# Side-chain swaps in a minibinder against a deazaflavin-dependent oxidoreductase

Our target is a nitroreductase family deazaflavin-dependent oxidoreductase from an Acidimicrobiia bacterium.

Target sequence: MPFPRWLAKVNKRFTNRYLLELADQPPFAALHHRGRNSGEIYRIPLNAFPCDGGFVFALTYGSHSDWVQNVLAAGGAELEYDGQRLVLTDPHLVSRDQVQRCLPATTVVPLGLLRVREFLTMRRL

Starting minibinder: EEERREYYREVFEEMKKIFKKYVKSERLKREFDDMIEEFEEVAGNEDLFEEFFQLIILFFIAVLARQ

Predicted starting complex, target first:
């Protein structure tokens, strides 16, 4: 699981507190992705937004991040979302305009502030 | 360096304004303030900076999406 390296310098209780506030509630989710070089499974926290029977993900660091490249190479991933474990497939990089309708209205200004321009969609199996 | 720190301070101030506008929970507002304070403690460590910023963004967007 790719937790921040600052975990060793921050009280574990503090980190668990933040994760507890997010865990098991949409849009907070955890993605399990296979390393394209290692073959190992990694687990990362992210926000997942329902879209057209699947999900859309805001790419805060763009499409070149390791987890995005791993998902593209594998053709999918598994998602822990709302107490369920889901298999996702058919990953596509998309622009904000293509998925704007799927994003909660309260996230529009925040995502603009953070200059998020790339998104990933995946279909639920 | 000082320009970078001022940039992040400005971003955090805007995030706090948005948070206060949409989020009623005083507990969540305090937790967000606590996350930002802890970020300031690690801001000098380049290895930790980006990862902690990601956690703050994750929390920020998730809470706002629930409103």
């Amino acid at each position: 699981m790719p937790f921040p390296r600052w975990l060793a310098k921050v009280n574990k209780r503090f980190t668990n507190r933040y994760l507890l506030e997010l865990a098991d509630q949409p849009p907070f989710a955890a993605l399990h992705h296979r390393g394209r070089n290692s073959g190992e499974i990694y687990r990362i926290p992210l926000n997942a937004f329902p879209c057209d029977g699947g999900f859309v993900f805001a790419l805060t660091y763009g499409s070149h991040s390791d987890w995005v490249q791993n998902v593209l190479a594998a053709g999918g991933a598994e998602l822990e979302y709302d107490g369920q474990r889901l298999v996702l497939t058919d990953p596509h990089l998309v622009s904000r305009d293509q998925v704007q309708r799927c994003l909660p209205a309260t996230t529009v200004v925040p995502l603009g502030l953070l200059r998020v321009r790339e998104f990933l969609t995946m279909r639920r199996l | 360096e000082e320009e970078r720190r001022e940039y992040y301070r400005e971003v955090f101030e805007e995030m706090k304004k948005i948070f206060k506008k949409y989020v009623k929970s005083e507990r969540l507002k305090r937790e967000f303030d606590d996350m930002i304070e802890e970020f300031e403690e690690v801001a000098g460590n380049e290895d930790l900076f980006e990862e902690f910023f990601q956690l703050i963004i994750l929390f920020f967007i998730a809470v706002l999406a629930r409103q």

Every structure here is computed, and every change in binding reflects how a prediction model scores the interface, with nothing measured.

## E38L and L58I

We begin with two swaps in the binder, E to L at position 38 and L to I at position 58. Predicted binding is stronger, so this pair becomes our reference, the design we build on and compare against.

On the second helix, L38 keeps the contact with the target's F14 and adds V10, a greasy patch that plausibly suits leucine better than glutamate. On the third, I58 gives up the target's L22 and the packing against N47, but retains F28, P45, L46 and the backbone hydrogen bond to N47. Either swap could be responsible.

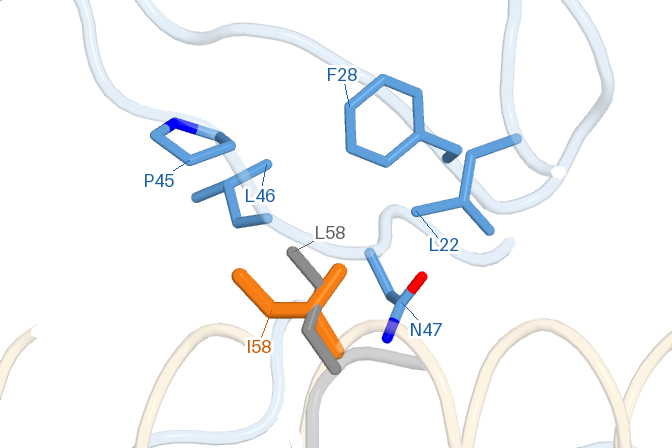
L58I beside target residues L22, F28, P45, L46 and N47, with the old side chain gray, the new one orange and the target's residues blue. The close-ups each come from a single predicted structure, whose polar contacts are dashed; the text follows the consensus of the predictions, so the two can differ.

## M35L

Next comes M to L at position 35, which underperforms in silico. Methionine in this second-helix position lies against the target's F14 and Y18, whereas leucine finds no steady partner. The shorter, branched chain probably cannot follow the same path to those rings.

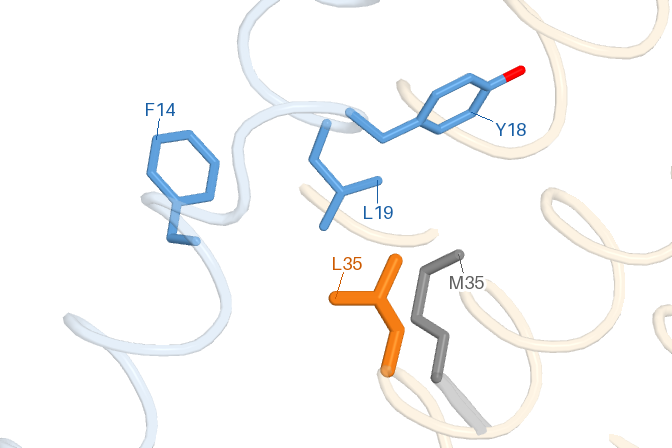
M35L with target residues F14, Y18 and L19.

## F60H and A62E

Now take F to H at position 60 with A to E at position 62. The result is far inferior by the score.

In the reference, these third-helix residues rest on target prolines, F60 on P110 and A62 on P27. The variant cannot be placed reliably, so we have no new contacts to read. Polar groups may suit these nonpolar spots poorly, but we cannot divide the blame.

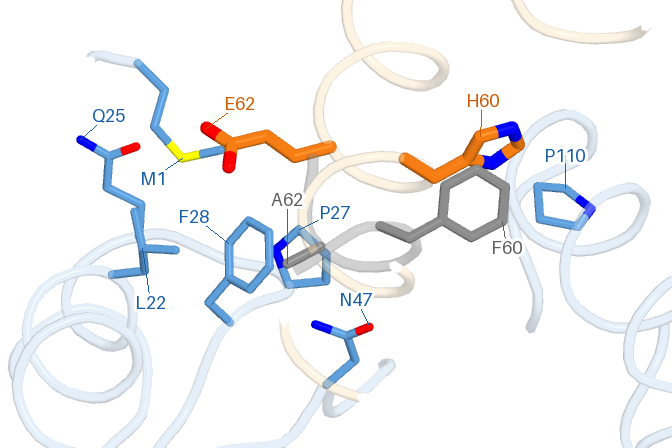
F60H and A62E with target residues including P27, F28, N47 and P110.

## E14T and F59H

With E to T at position 14 and F to H at position 59, predicted binding is weaker. T14, on the first helix, still meets the target's L113. H59 loses phenylalanine's contact with target L22 and only grazes Y18 and F28. The binder also shifts, and its M35, L38 and F52 all leave the target's F14. The more polar ring is a likely cause, though it is not tested alone.

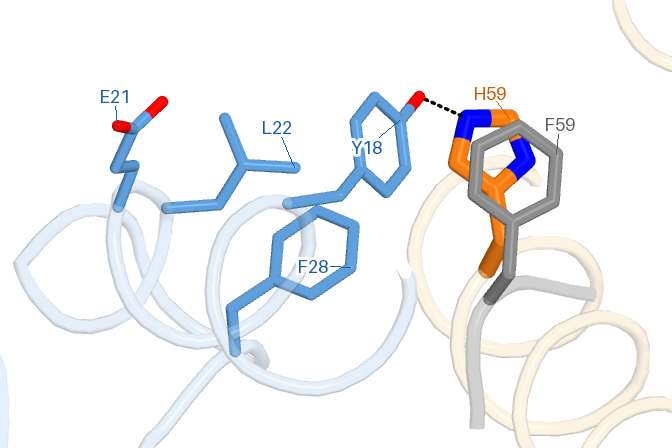
F59H with target residues Y18, E21, L22 and F28.

## R27Q and L48V

Swapping R to Q at position 27 and L to V at position 48 is predicted to be deleterious. Neutral glutamine cannot keep the second helix's salt bridge to the target's E21, and the smaller V48, on the third helix, trades target L7 for F3. Either change could explain the decline.

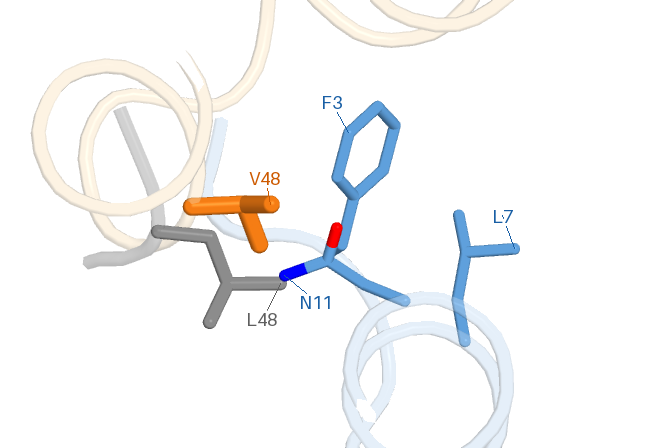
L48V with target residues F3, L7 and N11.

## A62G

Here we have A to G at position 62 alone. It outperforms the reference in silico and replaces it.

Alanine sits against the target's P27, while glycine merely brushes P27, F28 and N47. Elsewhere, binder E50, F52 and I61 gain packing with target Y61, V10 and N47, respectively, although binder F59 loses L22. Glycine usually costs helix stability, but removing a methyl may let this helix settle better. Tight space would also fit the earlier result with glutamate.

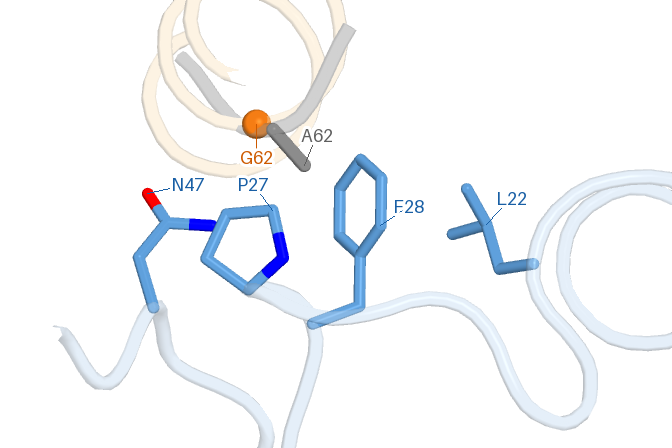
A62G with target residues L22, P27, F28 and N47.

## E1S and I57S

The swaps E to S at position 1 and I to S at position 57 are together predicted to be beneficial, and both join the reference.

Position 1 has no steady target contact either way. On the third helix, I57 packs against the target's T60 and L114, which serine hardly reaches. The binder repositions, and its first helix gains contacts: Y8 hydrogen-bonds to target Y61, M15 meets L114, and I18 meets V109. The salt bridges from binder R27 and D34 disappear, as does a like-charge approach by binder E31. Less bulk at 57 may allow this new seating, though that swap is not isolated.

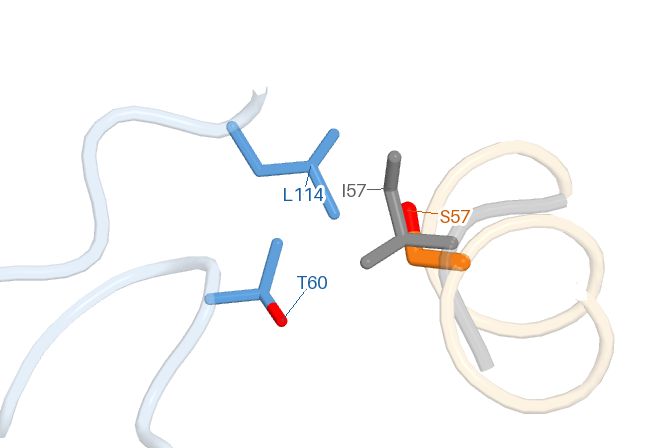
I57S with target residues T60 and L114.

## L64F

L to F at position 64, late in the third helix, gives weaker predicted binding. Both residues lie on the target's P110 and make a backbone hydrogen bond to T106, so the local contacts do not explain it. Farther away, the bond from binder Y8 to target Y61 is among the losses.

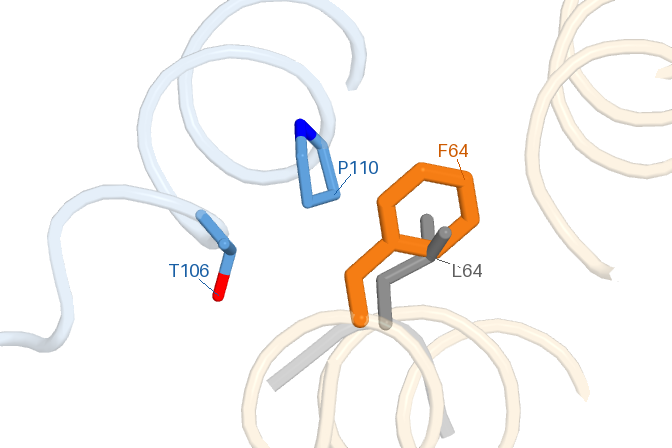
L64F with target residues T106 and P110.

## R66Q

R to Q at position 66 is predicted to be neutral, and the reference stands. Near the binder's tip, glutamine preserves the hydrogen bond to the target's P26 backbone and the contact with P27, and adds F28. The positive charge appears dispensable.

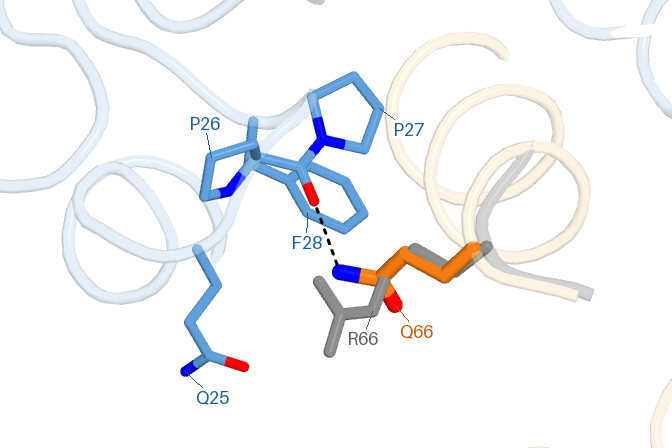
R66Q with target residues Q25, P26, P27 and F28.

## A65G

One residue earlier, A to G at position 65 is inferior by the score. Alanine nestles against the target's P27 and F49 and makes a backbone hydrogen bond to T106. Glycine keeps only glancing contacts. Unlike the methyl at 62, this one seems to fill useful space.

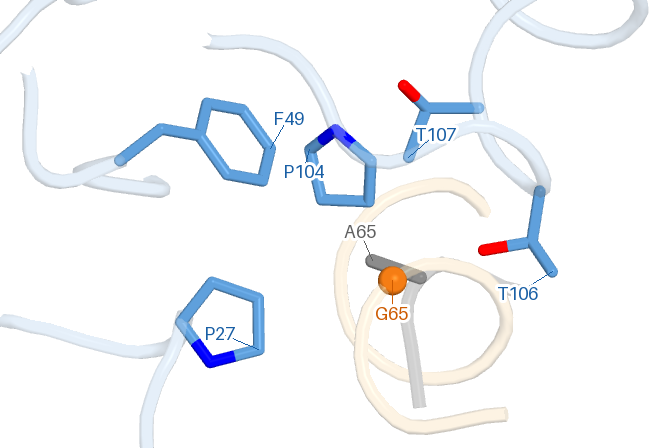
A65G with target residues P27, F49, P104, T106 and T107.

## F52N and F53L

Changing F to N at position 52 and F to L at position 53 underperforms in silico. On the third helix, F52 spans the target's N11, K12 and T15, while asparagine scarcely reaches K12. L53 holds target Y61 but lets go of L114. Both swaps cover less surface, which probably accounts for the loss.

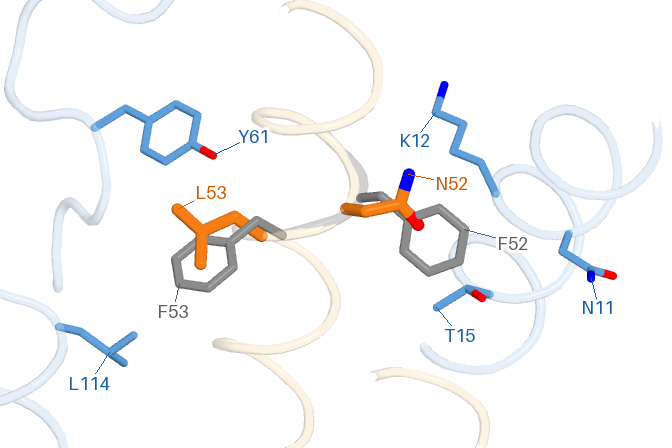
F52N and F53L with target residues N11, K12, T15, Y61 and L114.

## M15Q and I18F

On the first helix, we try M to Q at position 15 and I to F at position 18. Predicted binding is far weaker. Polar Q15 largely withdraws from the target's L113 and L114, where methionine packs. F18 keeps target V109 and adds P110. Lost hydrophobic contact, crowding by the new ring, or both may be at work.

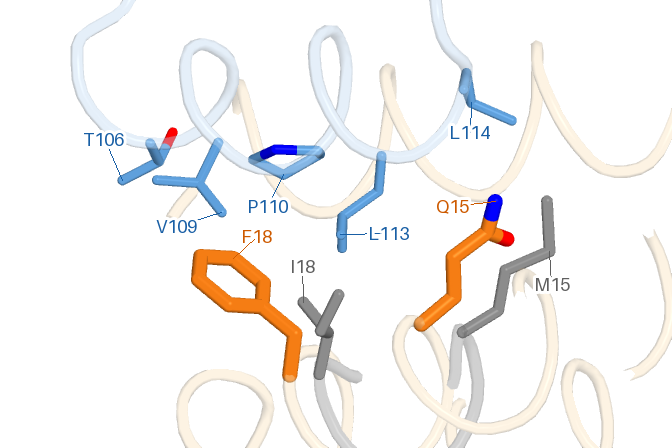
M15Q and I18F with target residues T106, V109, P110, L113 and L114.

## N45V and L55W

N to V at position 45 with L to W at position 55 is predicted to be deleterious. The loop residue at 45 touches the target's R5 in both forms. On the third helix, W55 keeps target T15 and L19 and gains a hydrogen bond to the T15 backbone, but drops N16. Binder Y8 and E41 lose their hydrogen bonds to the target, so tryptophan's bulk may disturb the wider fit, though valine could contribute.

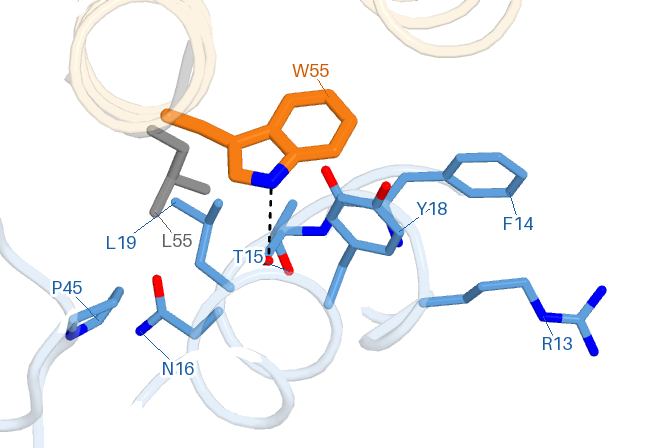
L55W with target residues including T15, N16, Y18 and L19.

## V42S

V to S at position 42 leaves predicted binding about the same, so we keep valine. Both residues meet the target's A8 from the end of the second helix, suggesting that this spot tolerates a small polar group.

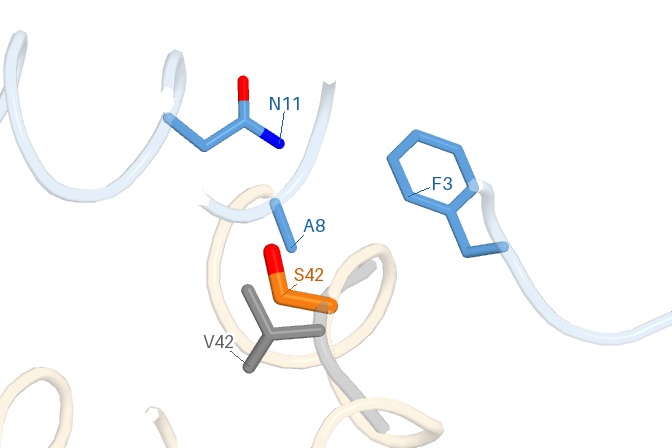
V42S with target residues F3, A8 and N11.

## E6K

Reversing a charge, E to K at position 6, makes little difference in silico and is not retained. Neither version of this first-helix residue steadily contacts the target, which probably explains why.

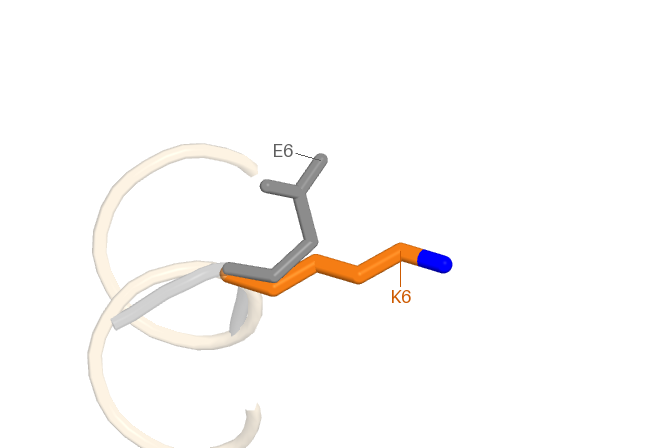
E6K, with no target residue close enough to be drawn.

## E31A and F59L

E to A at position 31 and F to L at position 59 yield a design far inferior by the score. On the second helix, A31 still touches the target's Y18 but cannot form glutamate's hydrogen bond. F59 now packs against target Y18, L19 and L22, whereas leucine only skims L22 and F28. Both replacements at 59 thus accompany a decline, hinting that its large nonpolar ring matters, though each comes with another swap.

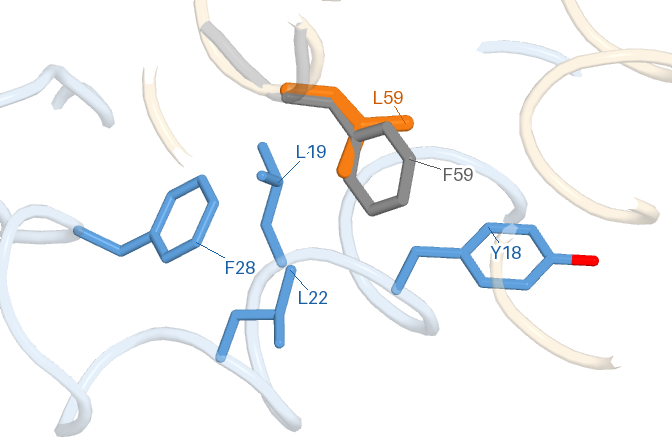
F59L with target residues Y18, L19, L22 and F28.

## The design and its interface

The best design carries E1S, E38L, I57S, L58I and A62G. Its interface is confidently modelled, and its predicted binding is far stronger than at the start.

Final sequence: SEERREYYREVFEEMKKIFKKYVKSERLKREFDDMIELFEEVAGNEDLFEEFFQLISIFFIGVLARQ

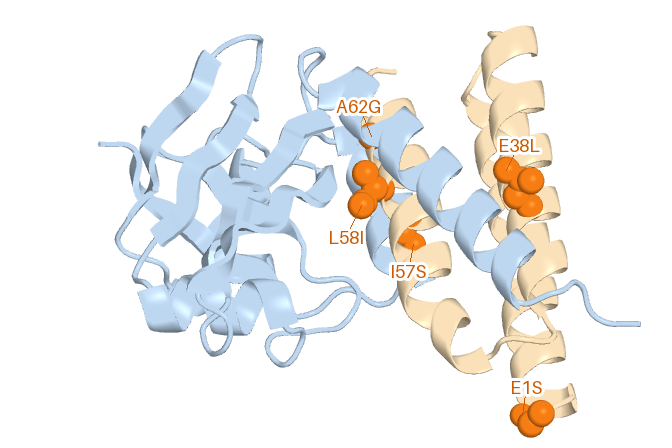
The whole final complex, with the target pale blue, the binder pale orange and side chains that differ from the start as orange spheres.

So what does this target want? The predictions favor hydrophobic coverage centered on the binder's third helix. Binder F52, L55 and F59 cover the target's stretch from N11 to L22, supported by a flexible methionine at 35 and leucine at 38. Binder I58 sits against target F28, P45 and L46, while M15, I18, F53, F60, I61 and L64 cover the target's face from V109 to L114. Binder Y8 and E31 add hydrogen bonds to target Y61 and Y18.

Size matters position by position. Single swaps favor methionine at 35, glycine at 62, leucine at 64 and alanine at 65, while positions 6, 42 and 66 tolerate the changes tried. Paired swaps more tentatively favor a small residue at 57, and argue against shrinking the phenylalanines, adding bulk at 18 or 55, or putting polar groups at 15, 52, 59, 60 or 62.